# A minibinder against an actinomycete GNAT acetyltransferase

The target was a GNAT superfamily N-acetyltransferase from Actinomycetes, possibly a single domain of the full protein. The binding site was a broad surface of helices, strands and loops, mixing aromatic and charged side chains. Every structure and binding outcome here was predicted, and none was measured.

Target sequence: MFTIRPSTTADRPGVRDLILARSDWLEQRGMETWRDAAESVADLAGEDGGGMWVVQAGQQIIGTTTLQDQAPPEWTADEAAQPALYLFTTATHPDWREHRIGTQIAWWALDHAAQRDLDWVRRGCYFDGLAALYRQQGYTLVRTTQRNTRTLHMFQHPAQLRSDVVLTAATEAPDLPAR

Starting binder sequence: MSDDEEYEEFDILSDILDYLYENGVDLAYIFEVLRLIREYLKSKGALYIYNWLLLFVLMQMQDPDEDDD

The 69-residue binder began with three helices and an acidic tail. Helix 1 lay against the target's Pro73, Asn148 and Arg150, and helix 2 ran from the target's Asp36 to Glu47. Helix 3 met the target's Trp34, Phe88 and Tyr126, while the tail reached its Arg22 and Arg100. Each trial mutated the current lead, initially this starting design, and was compared with it.

## Trial 1: aspartate 67 to glutamate

Asp67, in the binder's tail, lay against the target's Arg100 and hydrogen-bonded to its Gly102 and Thr103. Lengthening it left predicted affinity essentially unchanged. Glu67 bonded to the target's Thr90 and Arg123, but the binder's Glu66 lost its own salt bridge to Arg123, suggesting that one acid had simply replaced another.

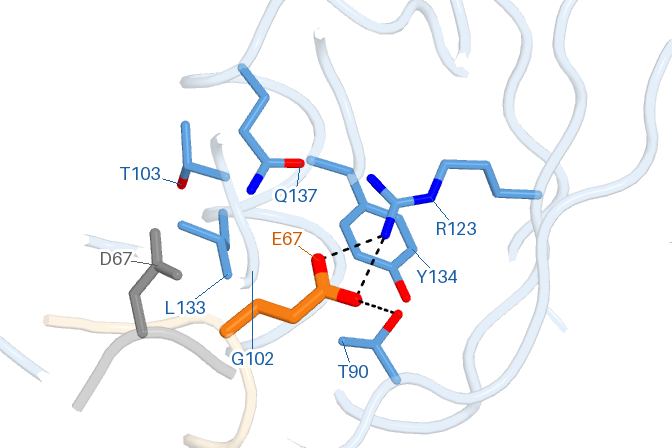
Aspartate 67 (old side chain, gray) to glutamate (new, orange), with target residues including Thr90, Gly102 and Arg123 in blue. Throughout, dashed lines are the polar contacts of just the one model drawn; the discussion ignores those that don't recur across predictions.

## Trial 2: methionine 59 to isoleucine

Met59 of helix 3 rested on the target's Phe88, Gly124, Cys125, Tyr126 and Leu152. The mutant ranked level with the current lead. The shorter, branched isoleucine kept Gly124 and Tyr126 and made a backbone hydrogen bond to the target's Thr89, so methionine's full reach appeared dispensable.

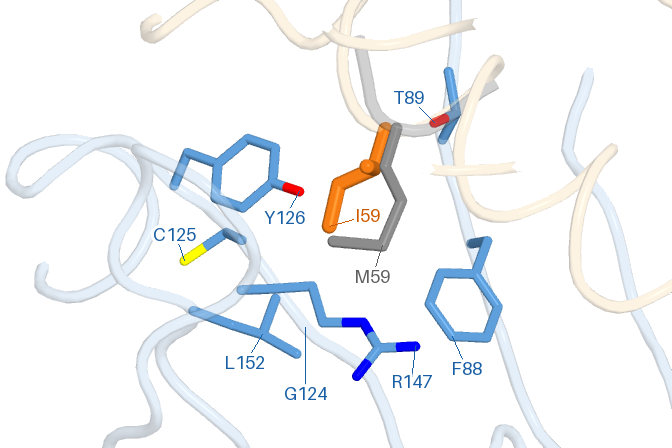
Methionine 59 to isoleucine, with the target's Phe88, Thr89, Gly124 and Tyr126.

## Trial 3: glutamate 22 to tyrosine

On helix 1, Glu22 formed a salt bridge with the target's Arg150. Computed binding held steady with tyrosine. The ring settled against the target's Thr149 instead, and the lost charge pair seemed to matter little.

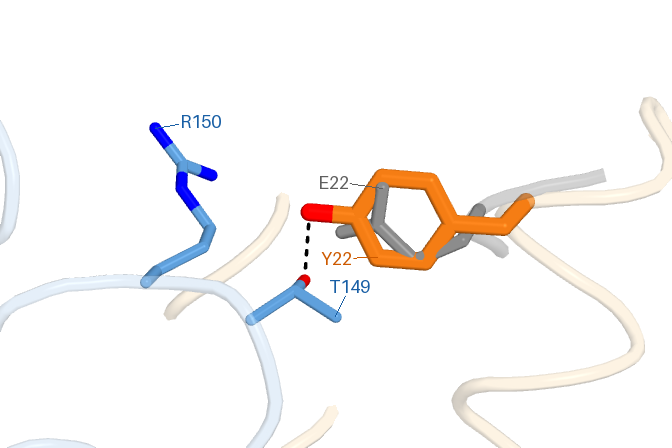
Glutamate 22 to tyrosine beside the target's Thr149 and Arg150.

## Trial 4: aspartate 18 to glutamate

Asp18, also on helix 1, touched the target's Asn148 and paired with its Arg150. The modelled interface neither improved nor deteriorated. Glu18 traded the salt bridge for hydrogen bonds to the target's Asn148 and Thr149, apparently an even exchange.

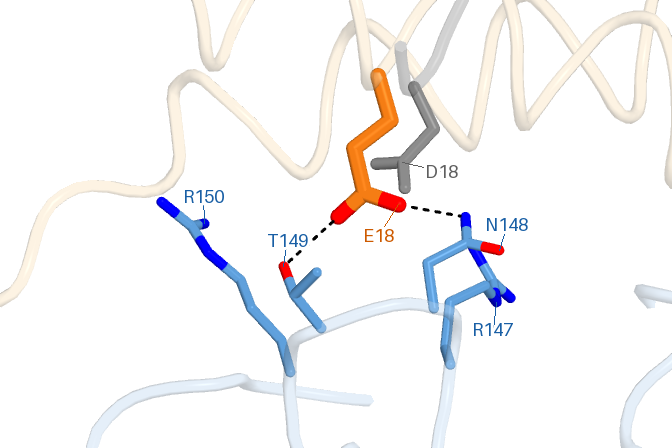
Aspartate 18 to glutamate near the target's Asn148, Thr149 and Arg150.

## Trial 5: aspartate 63 to asparagine

Near the start of the tail, Asp63 paired with the target's Arg22 and touched its Trp34. The neutral version was an equally good predicted binder. Asn63 still hydrogen-bonded to Arg22, which may have made the charge unnecessary.

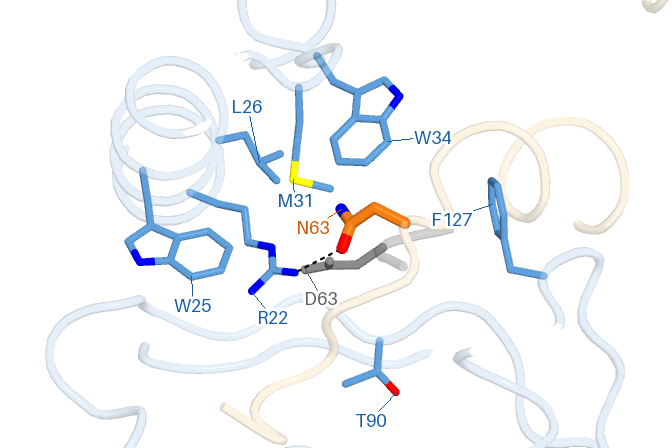
Aspartate 63 to asparagine, shown with the target's Arg22 and Trp34.

## Trial 6: arginine 35 to threonine

Arg35 on helix 2 only grazed the target's Asp43. Predicted affinity did not move. Thr35 made no lasting contact, as might be expected at the edge of an interface.

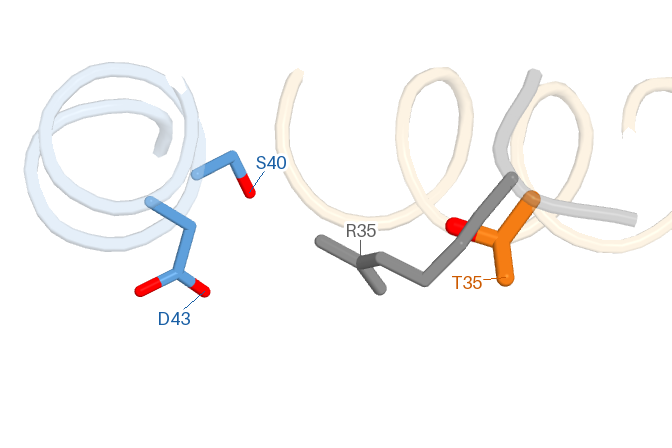
Arginine 35 to threonine opposite the target's Ser40 and Asp43.

## Trial 7: glutamate 66 to arginine and aspartate 69 to glutamate

In the tail, Glu66 touched the target's Thr90 and Leu130 and bonded to its Thr92, Arg123 and Tyr134, whereas Asp69 just brushed its Arg100. Together the mutations left computed binding about where it was. Arg66 disengaged, while Glu69 formed a salt bridge with the target's Arg97. Either the effects cancelled or these tail contacts contributed little.

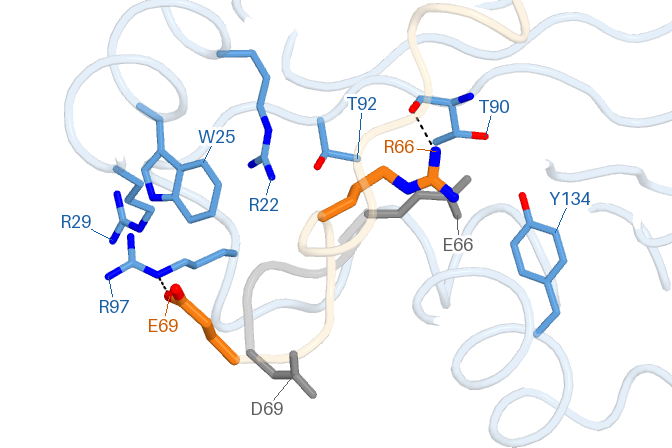
Glutamate 66 to arginine and aspartate 69 to glutamate, with the target's Thr90, Thr92, Arg97 and Tyr134.

## Trial 8: aspartate 18 to asparagine and leucine 54 to isoleucine

Asp18 sat by the target's Asn148 and Arg150, and Leu54 of helix 3 leaned on its Leu44. The double mutant ranked alongside the current lead, which remained the starting design. Asn18 swapped the salt bridge for a hydrogen bond to the target's Thr149, and Ile54 kept Leu44. Both replacements were similar in size to the originals, which probably limited the disturbance.

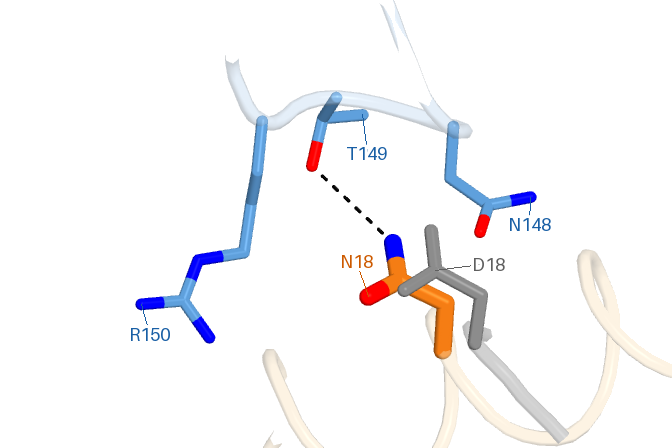
Aspartate 18 to asparagine by the target's Asn148, Thr149 and Arg150.

## Trial 9: leucine 55 to phenylalanine

Leu55, midway along helix 3, contacted the target's Phe88. Predicted affinity increased, and the mutant became the current lead. Phe55 kept Phe88 and extended to the target's Gly124 and Tyr126, so the broader ring plausibly filled this aromatic patch more fully. The binder also repositioned, bringing its Phe10 and Asp11 onto the target's Arg147 and giving up some helix 2 contacts. The gain may therefore not have been purely local.

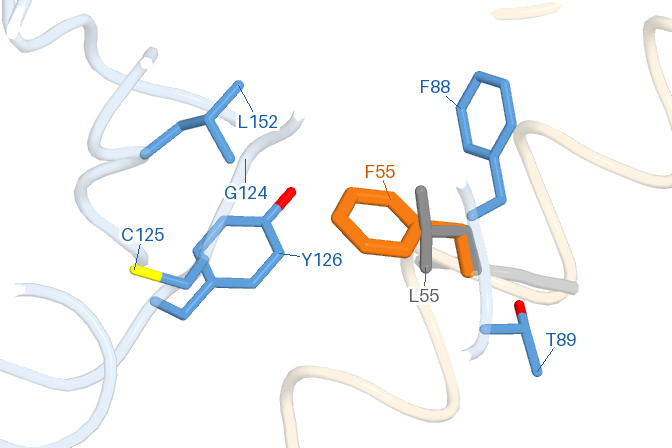
Leucine 55 to phenylalanine, the old binder overlaid on the new pose, with the target's Phe88, Gly124 and Tyr126.

## Trial 10: tryptophan 52 to tyrosine

Trp52 of helix 3 spanned the target's Ala71, Pro72, Pro73 and Phe88. With tyrosine the design was a poorer predicted binder and was dropped. Tyr52 touched only the target's Gln70, and contacts changed as far away as helix 2. An unfavorable accommodation of the new ring was one possible cause, though the contacts did not establish it.

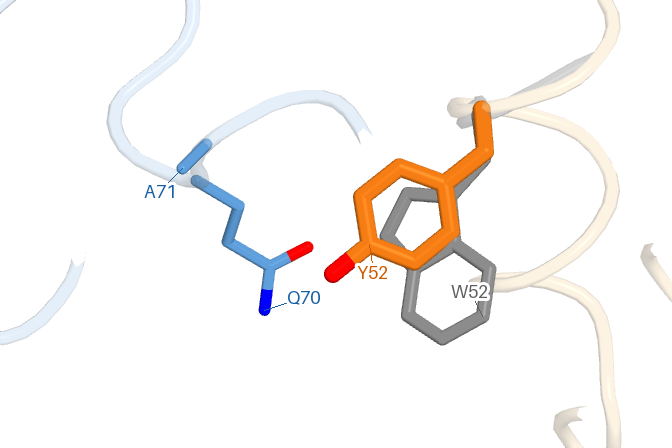
Tryptophan 52 to tyrosine, the old binder overlaid on the new pose, with the target's Gln70 and Ala71.

## Trial 11: glutamine 60 to methionine and proline 64 to glycine

Gln60, late in helix 3, lay against the target's Arg150. Pro64 in the tail touched the target's Gly129 and shared a backbone hydrogen bond with its Leu130. The modelled interface improved, and both mutations were carried forward. Met60 stayed on Arg150, Gly64 merely skimmed the target's Leu26, and the binder's Glu22 regained its salt bridge to Arg150. Methionine may have suited the arginine's aliphatic stem, or glycine may have freed the tail, but neither was tested alone.

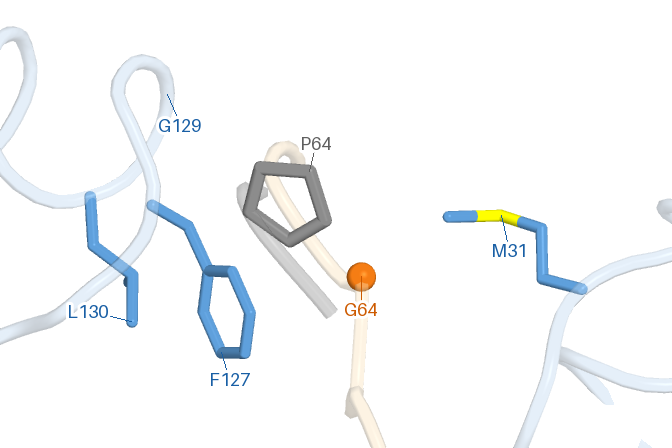
Proline 64 to glycine, with the target's Met31, Phe127, Gly129 and Leu130.

## Trial 12: glutamate 22 to leucine

Glu22 was again paired with the target's Arg150. Leucine made no appreciable difference to computed binding. It found no stable partner, adding to the evidence that this salt bridge was optional.

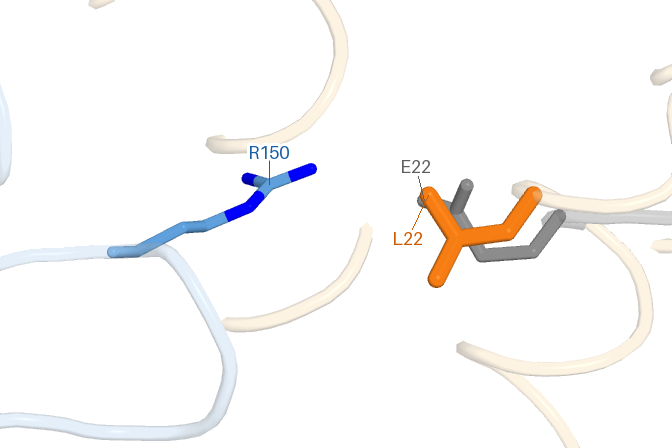
Glutamate 22 to leucine next to the target's Arg150.

## Trial 13: methionine 61 to proline

At the end of helix 3, Met61 rested against the target's Trp34. Computed binding went down, and proline was not kept. Pro61 still touched Trp34, but the binder moved, losing the backbone hydrogen bond from its Leu58 to Trp34 and the salt bridge from its Asp11 to the target's Arg147. Proline lacks an amide hydrogen and may have distorted the last helical turn.

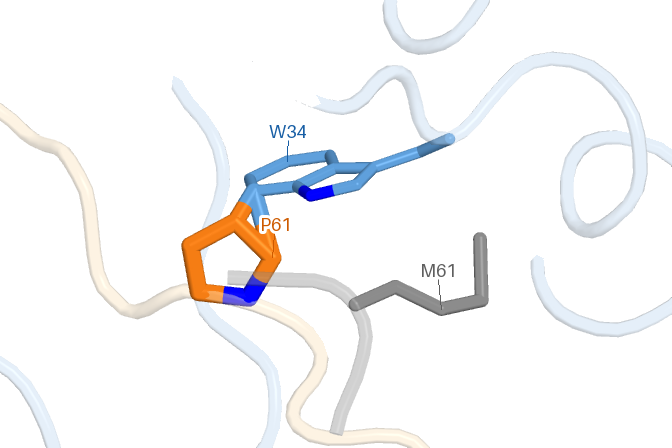
Methionine 61 to proline, the old binder overlaid on the new pose, with the target's Trp34.

## Trial 14: methionine 61 to isoleucine

The same Met61, against the target's Trp34, was replaced by a branched hydrophobic residue. This design ranked higher and took over as the current lead. Ile61 kept the contact, the binder's Gln62 gained a backbone hydrogen bond to Trp34, and its Asn51 settled against the target's Leu44 and Gln68. Isoleucine is less flexible than methionine and, unlike proline, keeps its amide hydrogen, so it may have seated the helix end more firmly.

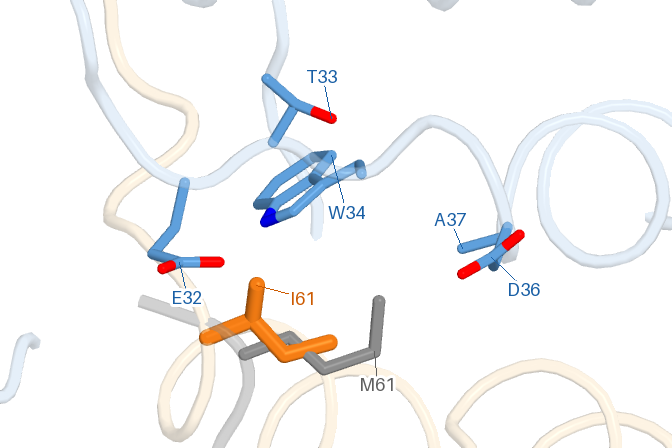
Methionine 61 to isoleucine beside the target's Glu32, Thr33 and Trp34.

## Trial 15: glutamate 22 to aspartate

Glu22 still formed its salt bridge with the target's Arg150. Shortening it left predicted affinity much the same. Asp22 preserved the pairing, at a position that had already tolerated uncharged residues.

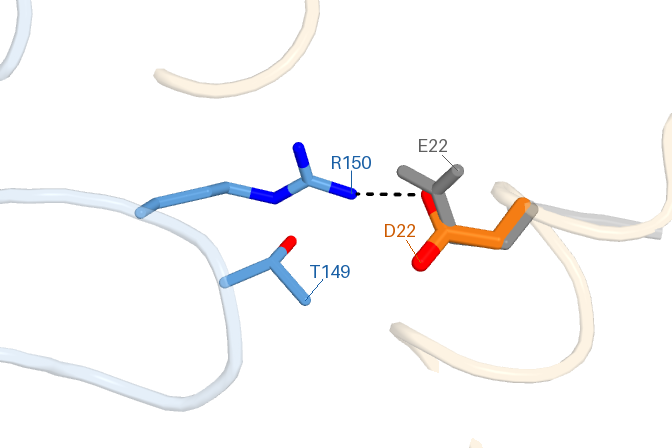
Glutamate 22 to aspartate, with the target's Thr149 and Arg150.

## Trial 16: aspartate 67 to glutamate

In the current lead, Asp67 touched the target's Arg100 and Leu133 and hydrogen-bonded to its Gly102 and Thr103. Once more, glutamate gave a comparable predicted binder. This time it kept those hydrogen bonds and added bonds to the target's Arg100 and Ile101. The flexible tail could apparently accommodate either acid.

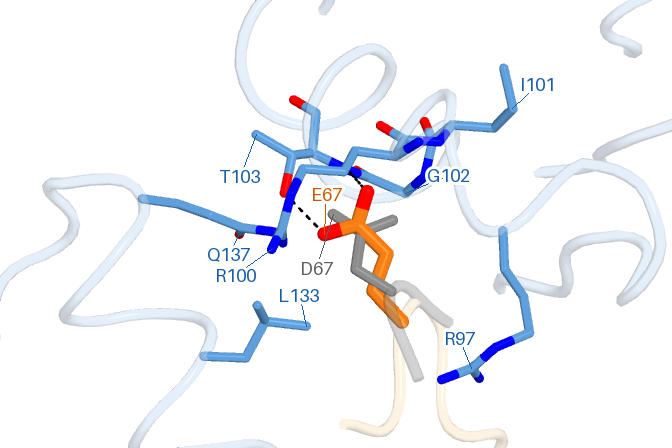
Aspartate 67 to glutamate among the target's Arg100, Ile101, Gly102 and Thr103.

## Trial 17: leucine 47 to lysine

The binder's Leu47, early in helix 3, lay against the target's Glu47. The modelled interface was no better or worse with lysine. Despite its complementary charge, Lys47 formed no salt bridge and only brushed the target's Gly49, which may explain the lack of benefit.

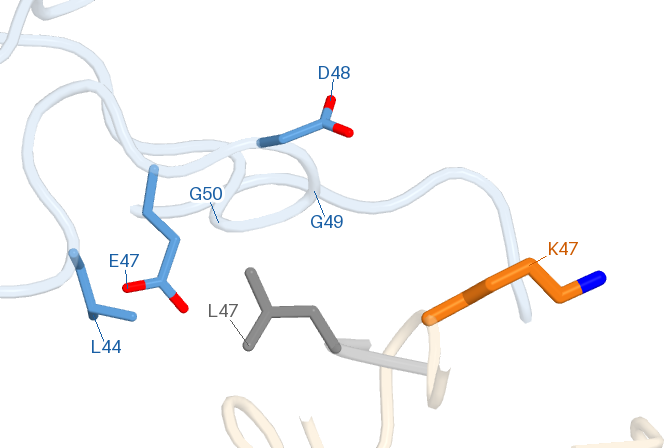
Leucine 47 to lysine near the target's Glu47, Asp48 and Gly49.

## Trial 18: tryptophan 52 to serine

Trp52 now covered the target's Gln70 through Pro73, along with Phe88. Computed binding stayed roughly level, and the current lead was retained. Ser52 made only glancing contact with Pro72, Pro73 and Phe88. A large ring was thus not essential in this lead, and lost bulk alone was a poor explanation for the earlier tyrosine result. The contacts did not resolve the difference, and the two trials had started from different leads.

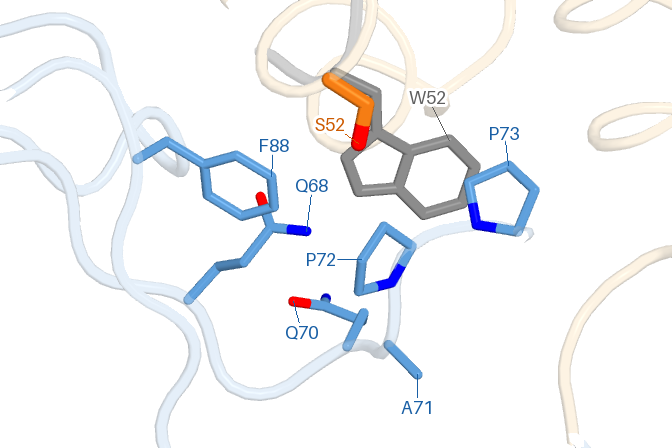
Tryptophan 52 to serine, with the target's Gln70, Pro72, Pro73 and Phe88.

## The final design

The best design came from trial 14 and carried leucine 55 to phenylalanine, glutamine 60 to methionine, methionine 61 to isoleucine and proline 64 to glycine. It was a far better predicted binder than the start, and its interface was modelled with confidence.

Final binder sequence: MSDDEEYEEFDILSDILDYLYENGVDLAYIFEVLRLIREYLKSKGALYIYNWLLFFVLMMIQDGDEDDD

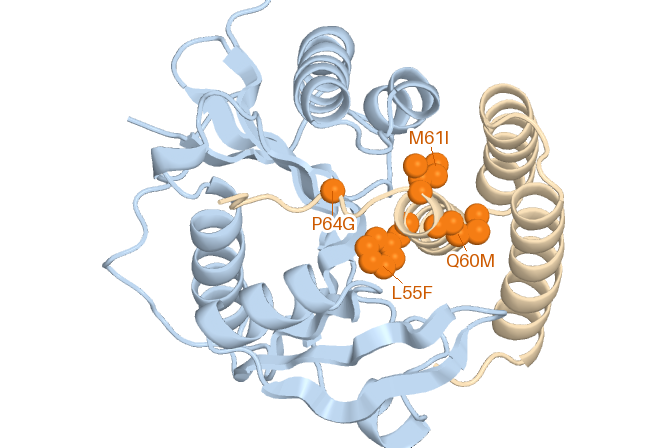
The final complex, with the target in pale blue, the binder in pale orange and side chains that differ from the start as orange spheres.

## What this target wants from a binder

The predictions favored a hydrophobic helix 3 laid across the target's Phe88, Gly124, Tyr126 and Trp34. On the binder, that meant an aromatic ring at position 55 and a branched hydrophobic residue at 61, with Phe56, Leu58 and Met59 completing the contact face. Methionine at 60 and glycine at 64 were favored as a pair.

Further modelled contacts came from the binder's Tyr7, Phe10 and Asp11 at the target's Pro73 and Arg147, and from its Arg38 and Lys42 at the target's Glu47, though none of these was mutated. Changes at binder positions 18, 22, 35, 47, 63, 66, 67 and 69 had little predicted effect, even when salt bridges were made or broken. The substitutions the predictions disfavored were proline at 61 and tyrosine at 52, although serine at 52 was tolerated in a later lead.